Q: What surface of the target does this antibody Fv cover?

A: A patch of loops and adjoining helix on the E3 ubiquitin-protein ligase RING1-like protein of Cinnamomum micranthum f. kanehirae. Nothing here is measured; structures and outcomes alike are computed.

Q: Here is the target: MAATTSPESYAPSTCPVDLFFDLDLALTTEEKPASGNPSPDSYVSGMPWDLSAAGICTVCMEEFGAGRGAKRMPCCHVYHDTCISTWLVIDRSCPLCRLPITF

And the starting design: VH: QVQLVQSGAEVKKPGASVKVSCKASGYSLTKDTIHWVRQAPGQGLEWMGRINVLIDTTKYAPRLQDRVTMTRDTSTSTVYMELSSLRSEDTAVYYCARGYIAADPPSYSKDYWGQGTTVTVSS VL: DVVMTQSPLSLPVTLGQPASISCKSSQSLVNSNGYSGLNWFQQRPGQSPRRLIYKISSRASGVPDRFSGSGSGTDFTLKISRVEAEDVGVYYCMQHSPSSSTFGQGTRLEIK

Structure prediction before any mutation:
Amino acid sequence: MAATTSPESYAPSTCPVDLFFDLDLALTTEEKPASGNPSPDSYVSGMPWDLSAAGICTVCMEEFGAGRGAKRMPCCHVYHDTCISTWLVIDRSCPLCRLPITF
Amino acid sequence: QVQLVQSGAEVKKPGASVKVSCKASGYSLTKDTIHWVRQAPGQGLEWMGRINVLIDTTKYAPRLQDRVTMTRDTSTSTVYMELSSLRSEDTAVYYCARGYIAADPPSYSKDYWGQGTTVTVSS
Amino acid sequence: DVVMTQSPLSLPVTLGQPASISCKSSQSLVNSNGYSGLNWFQQRPGQSPRRLIYKISSRASGVPDRFSGSGSGTDFTLKISRVEAEDVGVYYCMQHSPSSSTFGQGTRLEIK
Repeated sequence: MAATTSPESYAPSTCPVDLFFDLDLALTTEEKPASGNPSPDSYVSGMPWDLSAAGICTVCMEEFGAGRGAKRMPCCHVYHDTCISTWLVIDRSCPLCRLPITF
Repeated sequence: QVQLVQSGAEVKKPGASVKVSCKASGYSLTKDTIHWVRQAPGQGLEWMGRINVLIDTTKYAPRLQDRVTMTRDTSTSTVYMELSSLRSEDTAVYYCARGYIAADPPSYSKDYWGQGTTVTVSS
Repeated sequence: DVVMTQSPLSLPVTLGQPASISCKSSQSLVNSNGYSGLNWFQQRPGQSPRRLIYKISSRASGVPDRFSGSGSGTDFTLKISRVEAEDVGVYYCMQHSPSSSTFGQGTRLEIK
């Protein structure tokens, strides 16, 4: 379980395809978790793994499954754990849809 | 507003090196992938390579990988492309470009291309 | 290396008529589970290139709907439903993969 900054009970276990392309949802302000979460690494370690992720991590442009796992964002976009950790140091949003991430 | 600004034209002799800069203006170059593409006179586009600024990784076109180096300086929002052991066939306009392959979804992303840098290699 | 081959290389077209440009890859550009690296670029005379199409068929921001892309596997097509004077230029397909990117030779579109 990630730190208590975000109630993981709201995240769906599978991501609907319609939400993946819903720009209105991507522009909607998500709830603000409590401040005081430590680092991007701590936030990412609490994100759910997606063991069936396919395609390319758009941060590094390398395929999933090359000996590295994938982490799933609340917006359902997936990235390598180290890639999204590095991204979140400088930008607190999803690289693909810009959904804000608070921690 | 947002743009990529490249260094000026260069004239070089065979065997020399050239280093072309590409500076982001109007935003901070911290999370982009920057591509370098060149175009010889009257010819088509040739992809040279890319640098992922966020994680400092590169991929180079196989034909050029022994001669090309791409680096970043995030404190100045600038990336560099250096081509060594220049030959006359390296005479071209060199472009930097961002966003067309990178992490941004294309529905509201824009490509930005530099204005081009002419490099002339002649004896 | 993935080689991208365009045809025709020269395409004179009457204003208002359709145009079609073919691009073939030397190996399949199979969509790796939702990612496709087939792009089309336009270069107007004296200008830097700009992206028209990404992911085979998606139009980039600000690109008119008279441009469309299609294809799969190794065969791809850019279509212009009605050519306008501003469409003069050279059109390139480009594959993008984790290992490299490659452009086609370009197709010069001219008004007859």

How are residues labelled?

A: H: and L: mark the binder's heavy and light chains; target residues have no prefix. Numbering is sequential along each chain.

Q: In CDR-H3, H:Ala102 grazes Thr58. Does H:Ala102Gly do anything to binding at all?

A: Not really, it's predicted to be neutral. Glycine makes no lasting contact, so the methyl probably adds little. The starting design stays; only improvements carry forward.

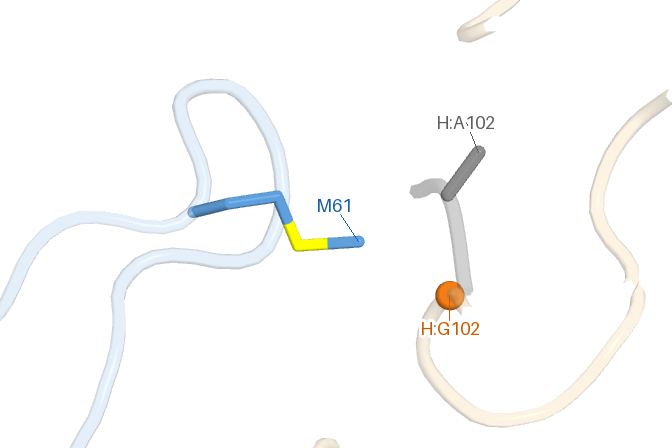
H:Ala102Gly near Met61, with the old side chain gray, the new orange and target residues blue. Each close-up shows one of several predicted models, with close polar atoms joined by dashes; a bond that most other predictions lack is treated as absent in the text.

Q: H:Ala103 rests on Thr58. Is H:Ala103Val likely to reinforce the interaction?

A: No, it's predicted to stay as is. Valine meets Pro95 and Arg98 instead, apparently an even trade.

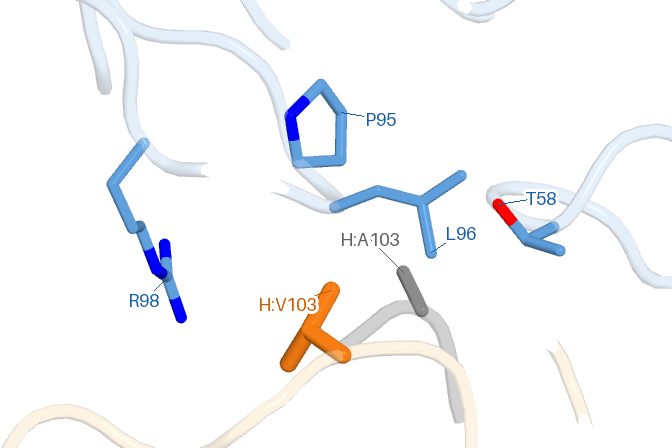
H:Ala103Val with Thr58, Pro95, Leu96 and Arg98.

Q: In CDR-H2, H:Leu54 lies against helical Thr86, Trp87 and Ile90. Any binding penalty from H:Leu54Tyr?

A: Yes, a large predicted penalty, and no reliable pose emerges. Tyrosine's ring may be too bulky for this spot.

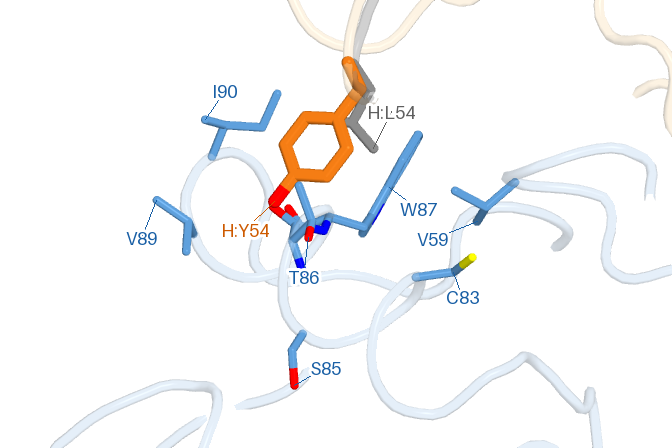
H:Leu54Tyr overlaid on the earlier pose, with Thr86, Trp87 and Ile90.

Q: H:Pro105 touches Leu96, and L:Tyr35 in CDR-L1 touches Met61. With H:Pro105Leu + L:Tyr35Met, does the binder become less sticky?

A: No, about equally sticky, as modelled. Leucine meets Pro95 and methionine brushes Leu96; both are hydrophobic, which may make them passable substitutes.

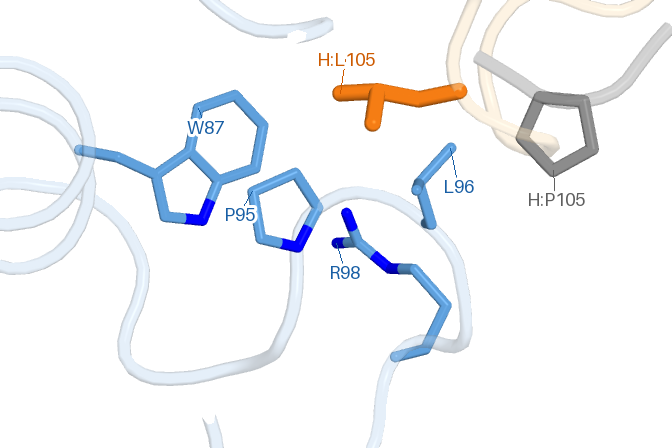
H:Pro105Leu with Trp87, Pro95, Leu96 and Arg98.

Q: In CDR-H1, H:Lys31 lies along Trp87 and Ile90 and salt-bridges Asp91, near the like-charged Arg98. Quick check on H:Lys31Met: gain, loss, or wash?

A: A predicted wash. Methionine keeps the packing, while the pose shifts and H:Tyr108 leaves Arg98. A long, flexible chain may matter more here than charge.

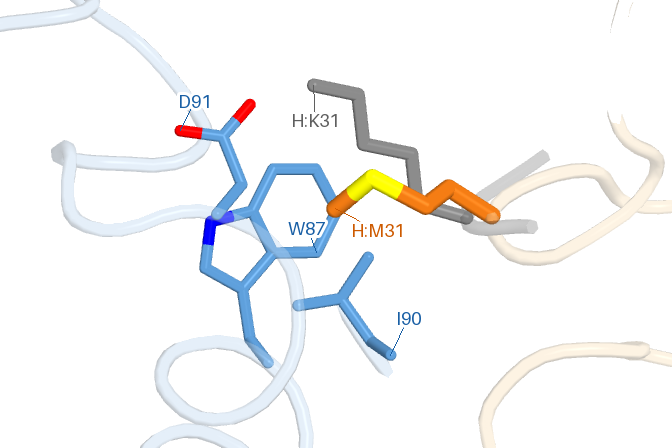
H:Lys31Met with Trp87, Ile90 and Asp91.

Q: H:Thr30 just reaches Ile90, as H:Ala102 does Thr58. Does H:Thr30Ile + H:Ala102Gly do anything to binding?

A: Yes, it strengthens predicted binding, and both changes are kept. Isoleucine settles against Ile90, glycine forms a backbone hydrogen bond with Thr58, and H:Ile101 meets Val59. Glycine alone is neutral, so the greasier isoleucine probably contributes, by itself or in partnership.

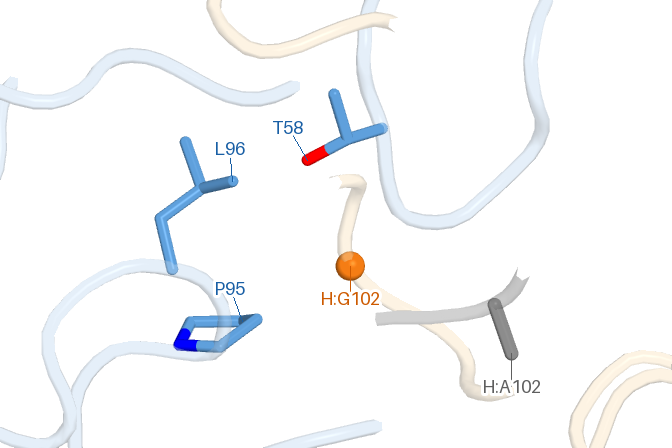
H:Ala102Gly with Thr58, Pro95 and Leu96.

Q: H:Leu54 sits on the helix, and L:Tyr35 now touches Ile56 and Met61. Is H:Leu54Asn + L:Tyr35Glu likely to reinforce the interaction?

A: No, it's predicted to be badly undermined, with no dependable pose. Polar groups probably suit these hydrophobic patches poorly, though the two effects can't be separated.

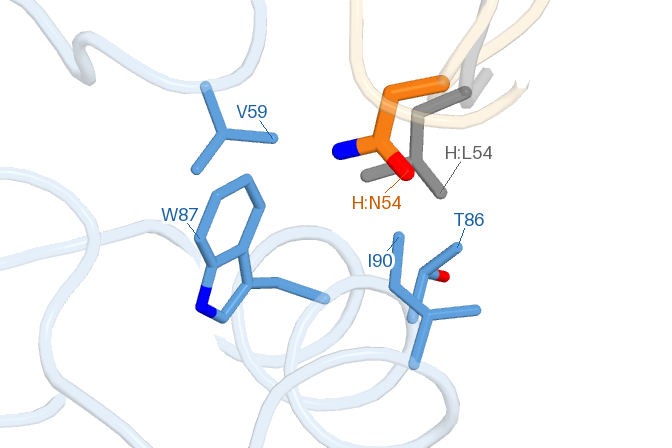
H:Leu54Asn overlaid on the earlier pose, with Val59, Thr86, Trp87 and Ile90.

Q: H:Lys31 still spans Trp87, Ile90 and Asp91. Any penalty from H:Lys31Ile?

A: Yes, a severe computed penalty, and the pose is uncertain. Methionine is tolerated, albeit in the starting design, so isoleucine's branching near the backbone is a likelier cause than lost charge alone.

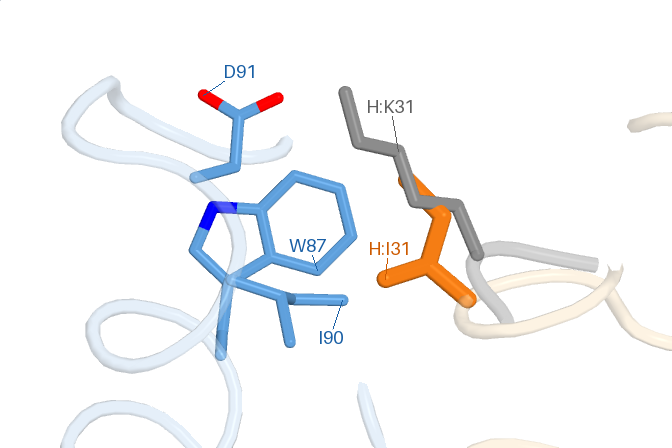
H:Lys31Ile overlaid on the earlier pose, with Trp87, Ile90 and Asp91.

Q: In CDR-H2, H:Ile55 contacts Cys60 and Thr86. With H:Ile55Leu, does the binder become less sticky?

A: No, it's modelled as stickier, and becomes the best design so far. Leucine keeps those contacts and adds Val59, probably because branching farther out fits better.

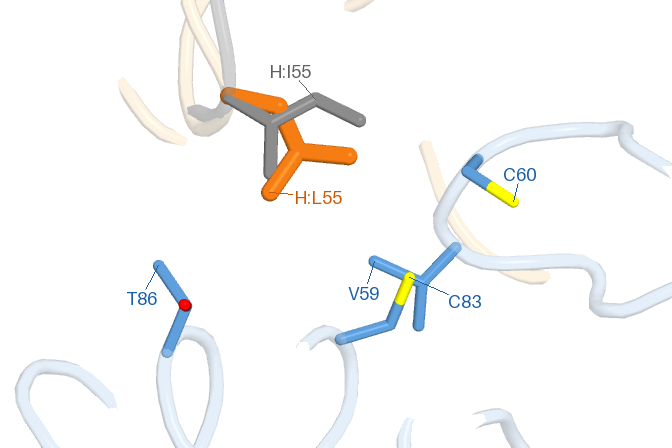
H:Ile55Leu with Val59, Cys60, Cys83 and Thr86.

Q: In CDR-H3, H:Gly99 has no stable target contact. H:Gly99Gln: gain, loss, or wash?

A: A predicted gain, carried forward. Glutamine only skims Met61, while L:Ser32 gains a hydrogen bond to the Ile56 backbone, so the benefit may be indirect.

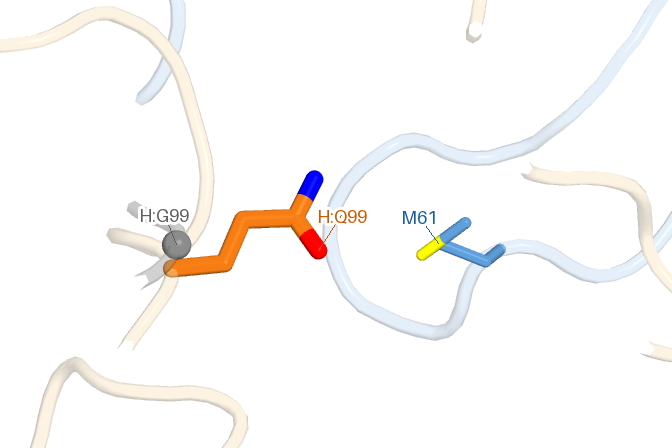
H:Gly99Gln with Met61.

Q: H:Pro106 grazes Arg98. Does H:Pro106Gly affect binding at all?

A: Not really, it's computed as neutral. Glycine stays off the target; L:Lys55 picks up Tyr10 as L:Asn33 loses Leu96, perhaps cancelling out.

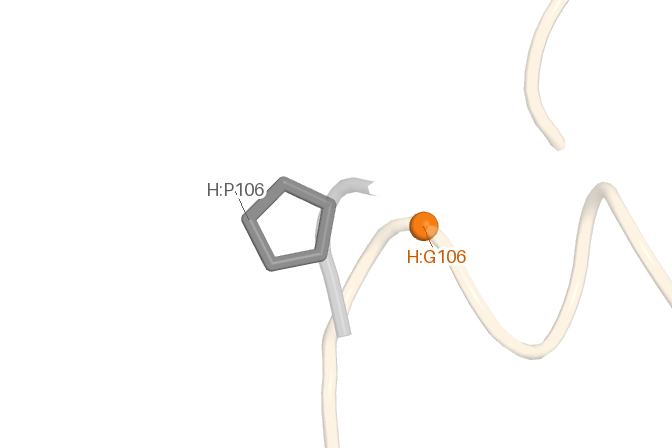
H:Pro106Gly, with no target residue near enough to draw.

Q: H:Tyr100 leans on Trp87. Is H:Tyr100Glu likely to reinforce the interaction?

A: No, the prediction leaves it as is. Glutamate salt-bridges Arg98, which may just offset packing lost on Trp87 and Leu96.

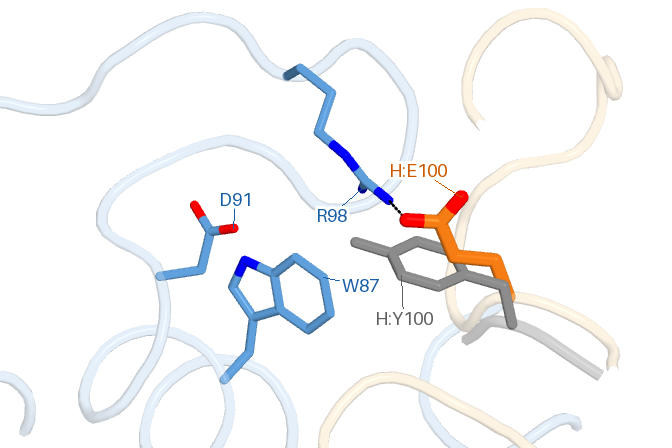
H:Tyr100Glu with Trp87, Asp91 and Arg98.

Q: H:Lys110, late in CDR-H3, has no regular target partner. Any penalty from H:Lys110Phe?

A: None predicted, and no bonus either. Phenylalanine also finds no partner, but the pose shifts: H:Arg50 salt-bridges Glu62 while contacts with Leu96 go, seemingly a balanced exchange.

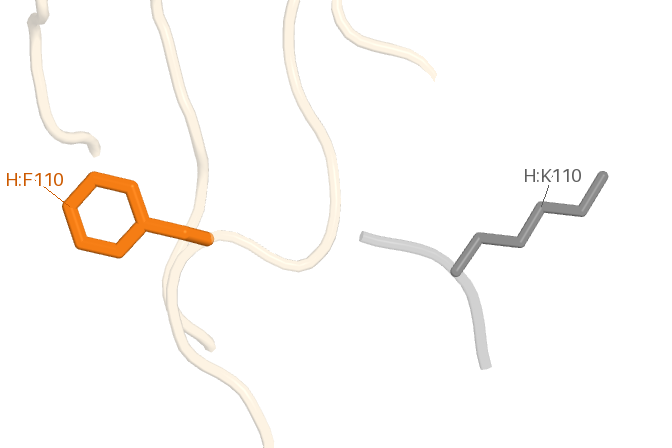
H:Lys110Phe, with no target residue near enough to draw.

Q: In CDR-L3, L:Pro98 rests against Ile56. With L:Pro98His, does the binder become less sticky?

A: Yes, less sticky in the prediction. Histidine only brushes Ile56, Met61 and Glu63, and H:Arg50 replaces H:Lys59 at Glu62. Compact, nonpolar proline probably fits Ile56 better.

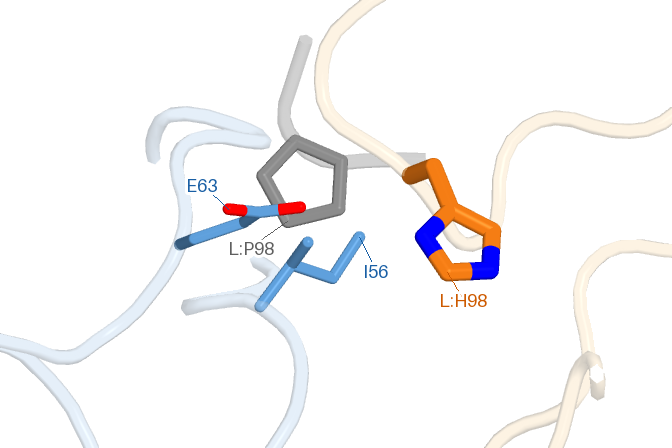
L:Pro98His with Ile56 and Glu63.

Q: H:Ala103 now touches Leu96, and its backbone hydrogen-bonds to Pro95 and Arg98. H:Pro105 meets Arg98, and L:Gly37 has no stable contact. H:Ala103Ile + H:Pro105Ile + L:Gly37Val: gain, loss, or wash?

A: A predicted loss. H:Ile103 merely grazes Leu96, H:Ile105 meets Cys97 and Arg98, and L:Val37 skims Ile56. The missing hydrogen bonds may be responsible, but no change is isolated.

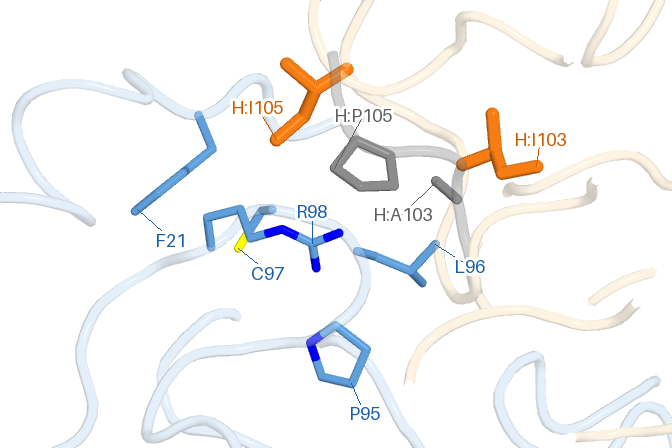
H:Ala103Ile + H:Pro105Ile with Pro95, Leu96, Cys97 and Arg98.

Q: With H:Pro105 against Arg98, does H:Pro105Trp do anything to binding?

A: Yes, it weakens predicted binding. Tryptophan keeps Arg98 and hydrogen-bonds to the Pro95 backbone, while H:Ala103 loses Leu96. These contacts don't clearly explain the drop.

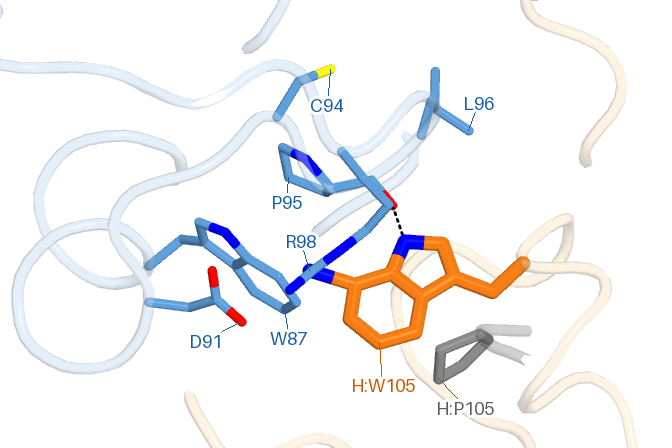
H:Pro105Trp with Pro95, Leu96 and Arg98.

Q: H:Tyr100 touches Trp87, H:Pro105 touches Arg98, and H:Lys110 stays clear of the target. Is H:Tyr100Glu + H:Pro105Ile + H:Lys110Phe likely to reinforce the interaction?

A: Yes, it's predicted to, and all three are kept. The pose shifts, isoleucine lands on Thr58 and Met61, and H:Gly102 hydrogen-bonds to Thr58. Neither glutamate nor phenylalanine holds a target contact. Each is neutral alone, and the isoleucine also appears in a losing variant, so the gain may depend on the combination.

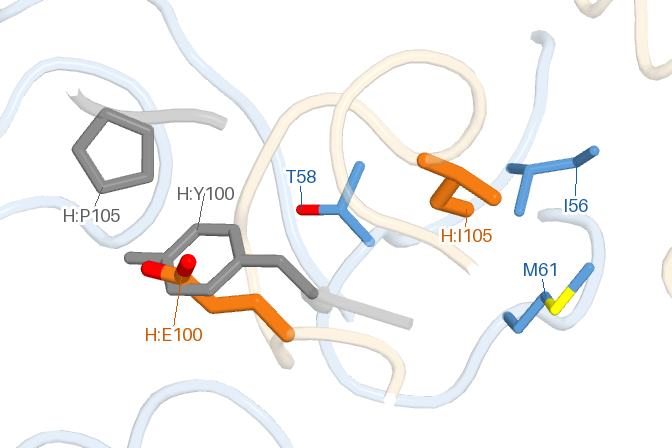
H:Pro105Ile + H:Tyr100Glu with Ile56, Thr58 and Met61.

Q: Which design is best overall?

A: The one carrying H:Thr30Ile + H:Ile55Leu + H:Gly99Gln + H:Tyr100Glu + H:Ala102Gly + H:Pro105Ile + H:Lys110Phe. It is predicted to bind far better than the start, with a confidently modelled interface.

Its sequence: VH: QVQLVQSGAEVKKPGASVKVSCKASGYSLIKDTIHWVRQAPGQGLEWMGRINVLLDTTKYAPRLQDRVTMTRDTSTSTVYMELSSLRSEDTAVYYCARQEIGADIPSYSFDYWGQGTTVTVSS VL: DVVMTQSPLSLPVTLGQPASISCKSSQSLVNSNGYSGLNWFQQRPGQSPRRLIYKISSRASGVPDRFSGSGSGTDFTLKISRVEAEDVGVYYCMQHSPSSSTFGQGTRLEIK

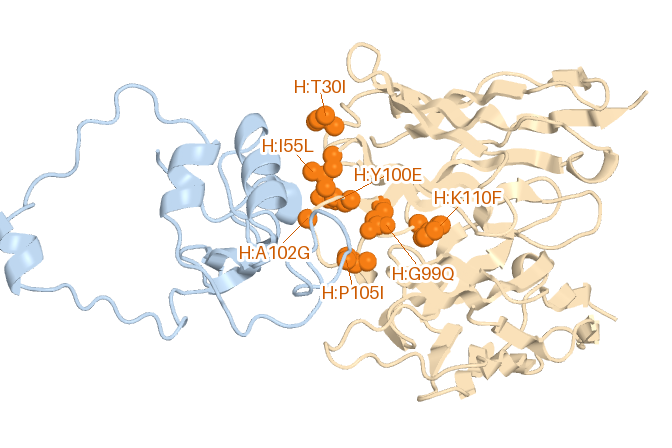
The whole final complex, target pale blue and binder pale orange, with side chains that differ from the start as orange spheres.

Q: So what does this target want from a binder?

A: The predictions favor well-shaped aliphatic side chains around the helix: H:Ile30 on Ile90, H:Leu54 across Thr86, Trp87 and Ile90, H:Leu55 against Val59, Cys60, Cys83 and Thr86, and H:Ile101 between Val59 and Trp87. Beside them belongs a long, unbranched chain such as H:Lys31, which reaches Asp91.

On the neighbouring loop, they favor covering Ile56 and Met61 with the rings of L:Tyr35 and L:Pro98, joined at Met61 by L:His96 and, in the final combination, H:Ile105. Polar anchors complete the interface: H:Gly102 to Thr58, H:Asn52 to the Val59 backbone, L:Asn33 to the Gly55 backbone, and H:Lys59 to Glu62.

They disfavor bulky aromatics replacing H:Leu54 or H:Pro105, isoleucine replacing H:Lys31, histidine replacing L:Pro98, and polar replacements for H:Leu54 and L:Tyr35 together.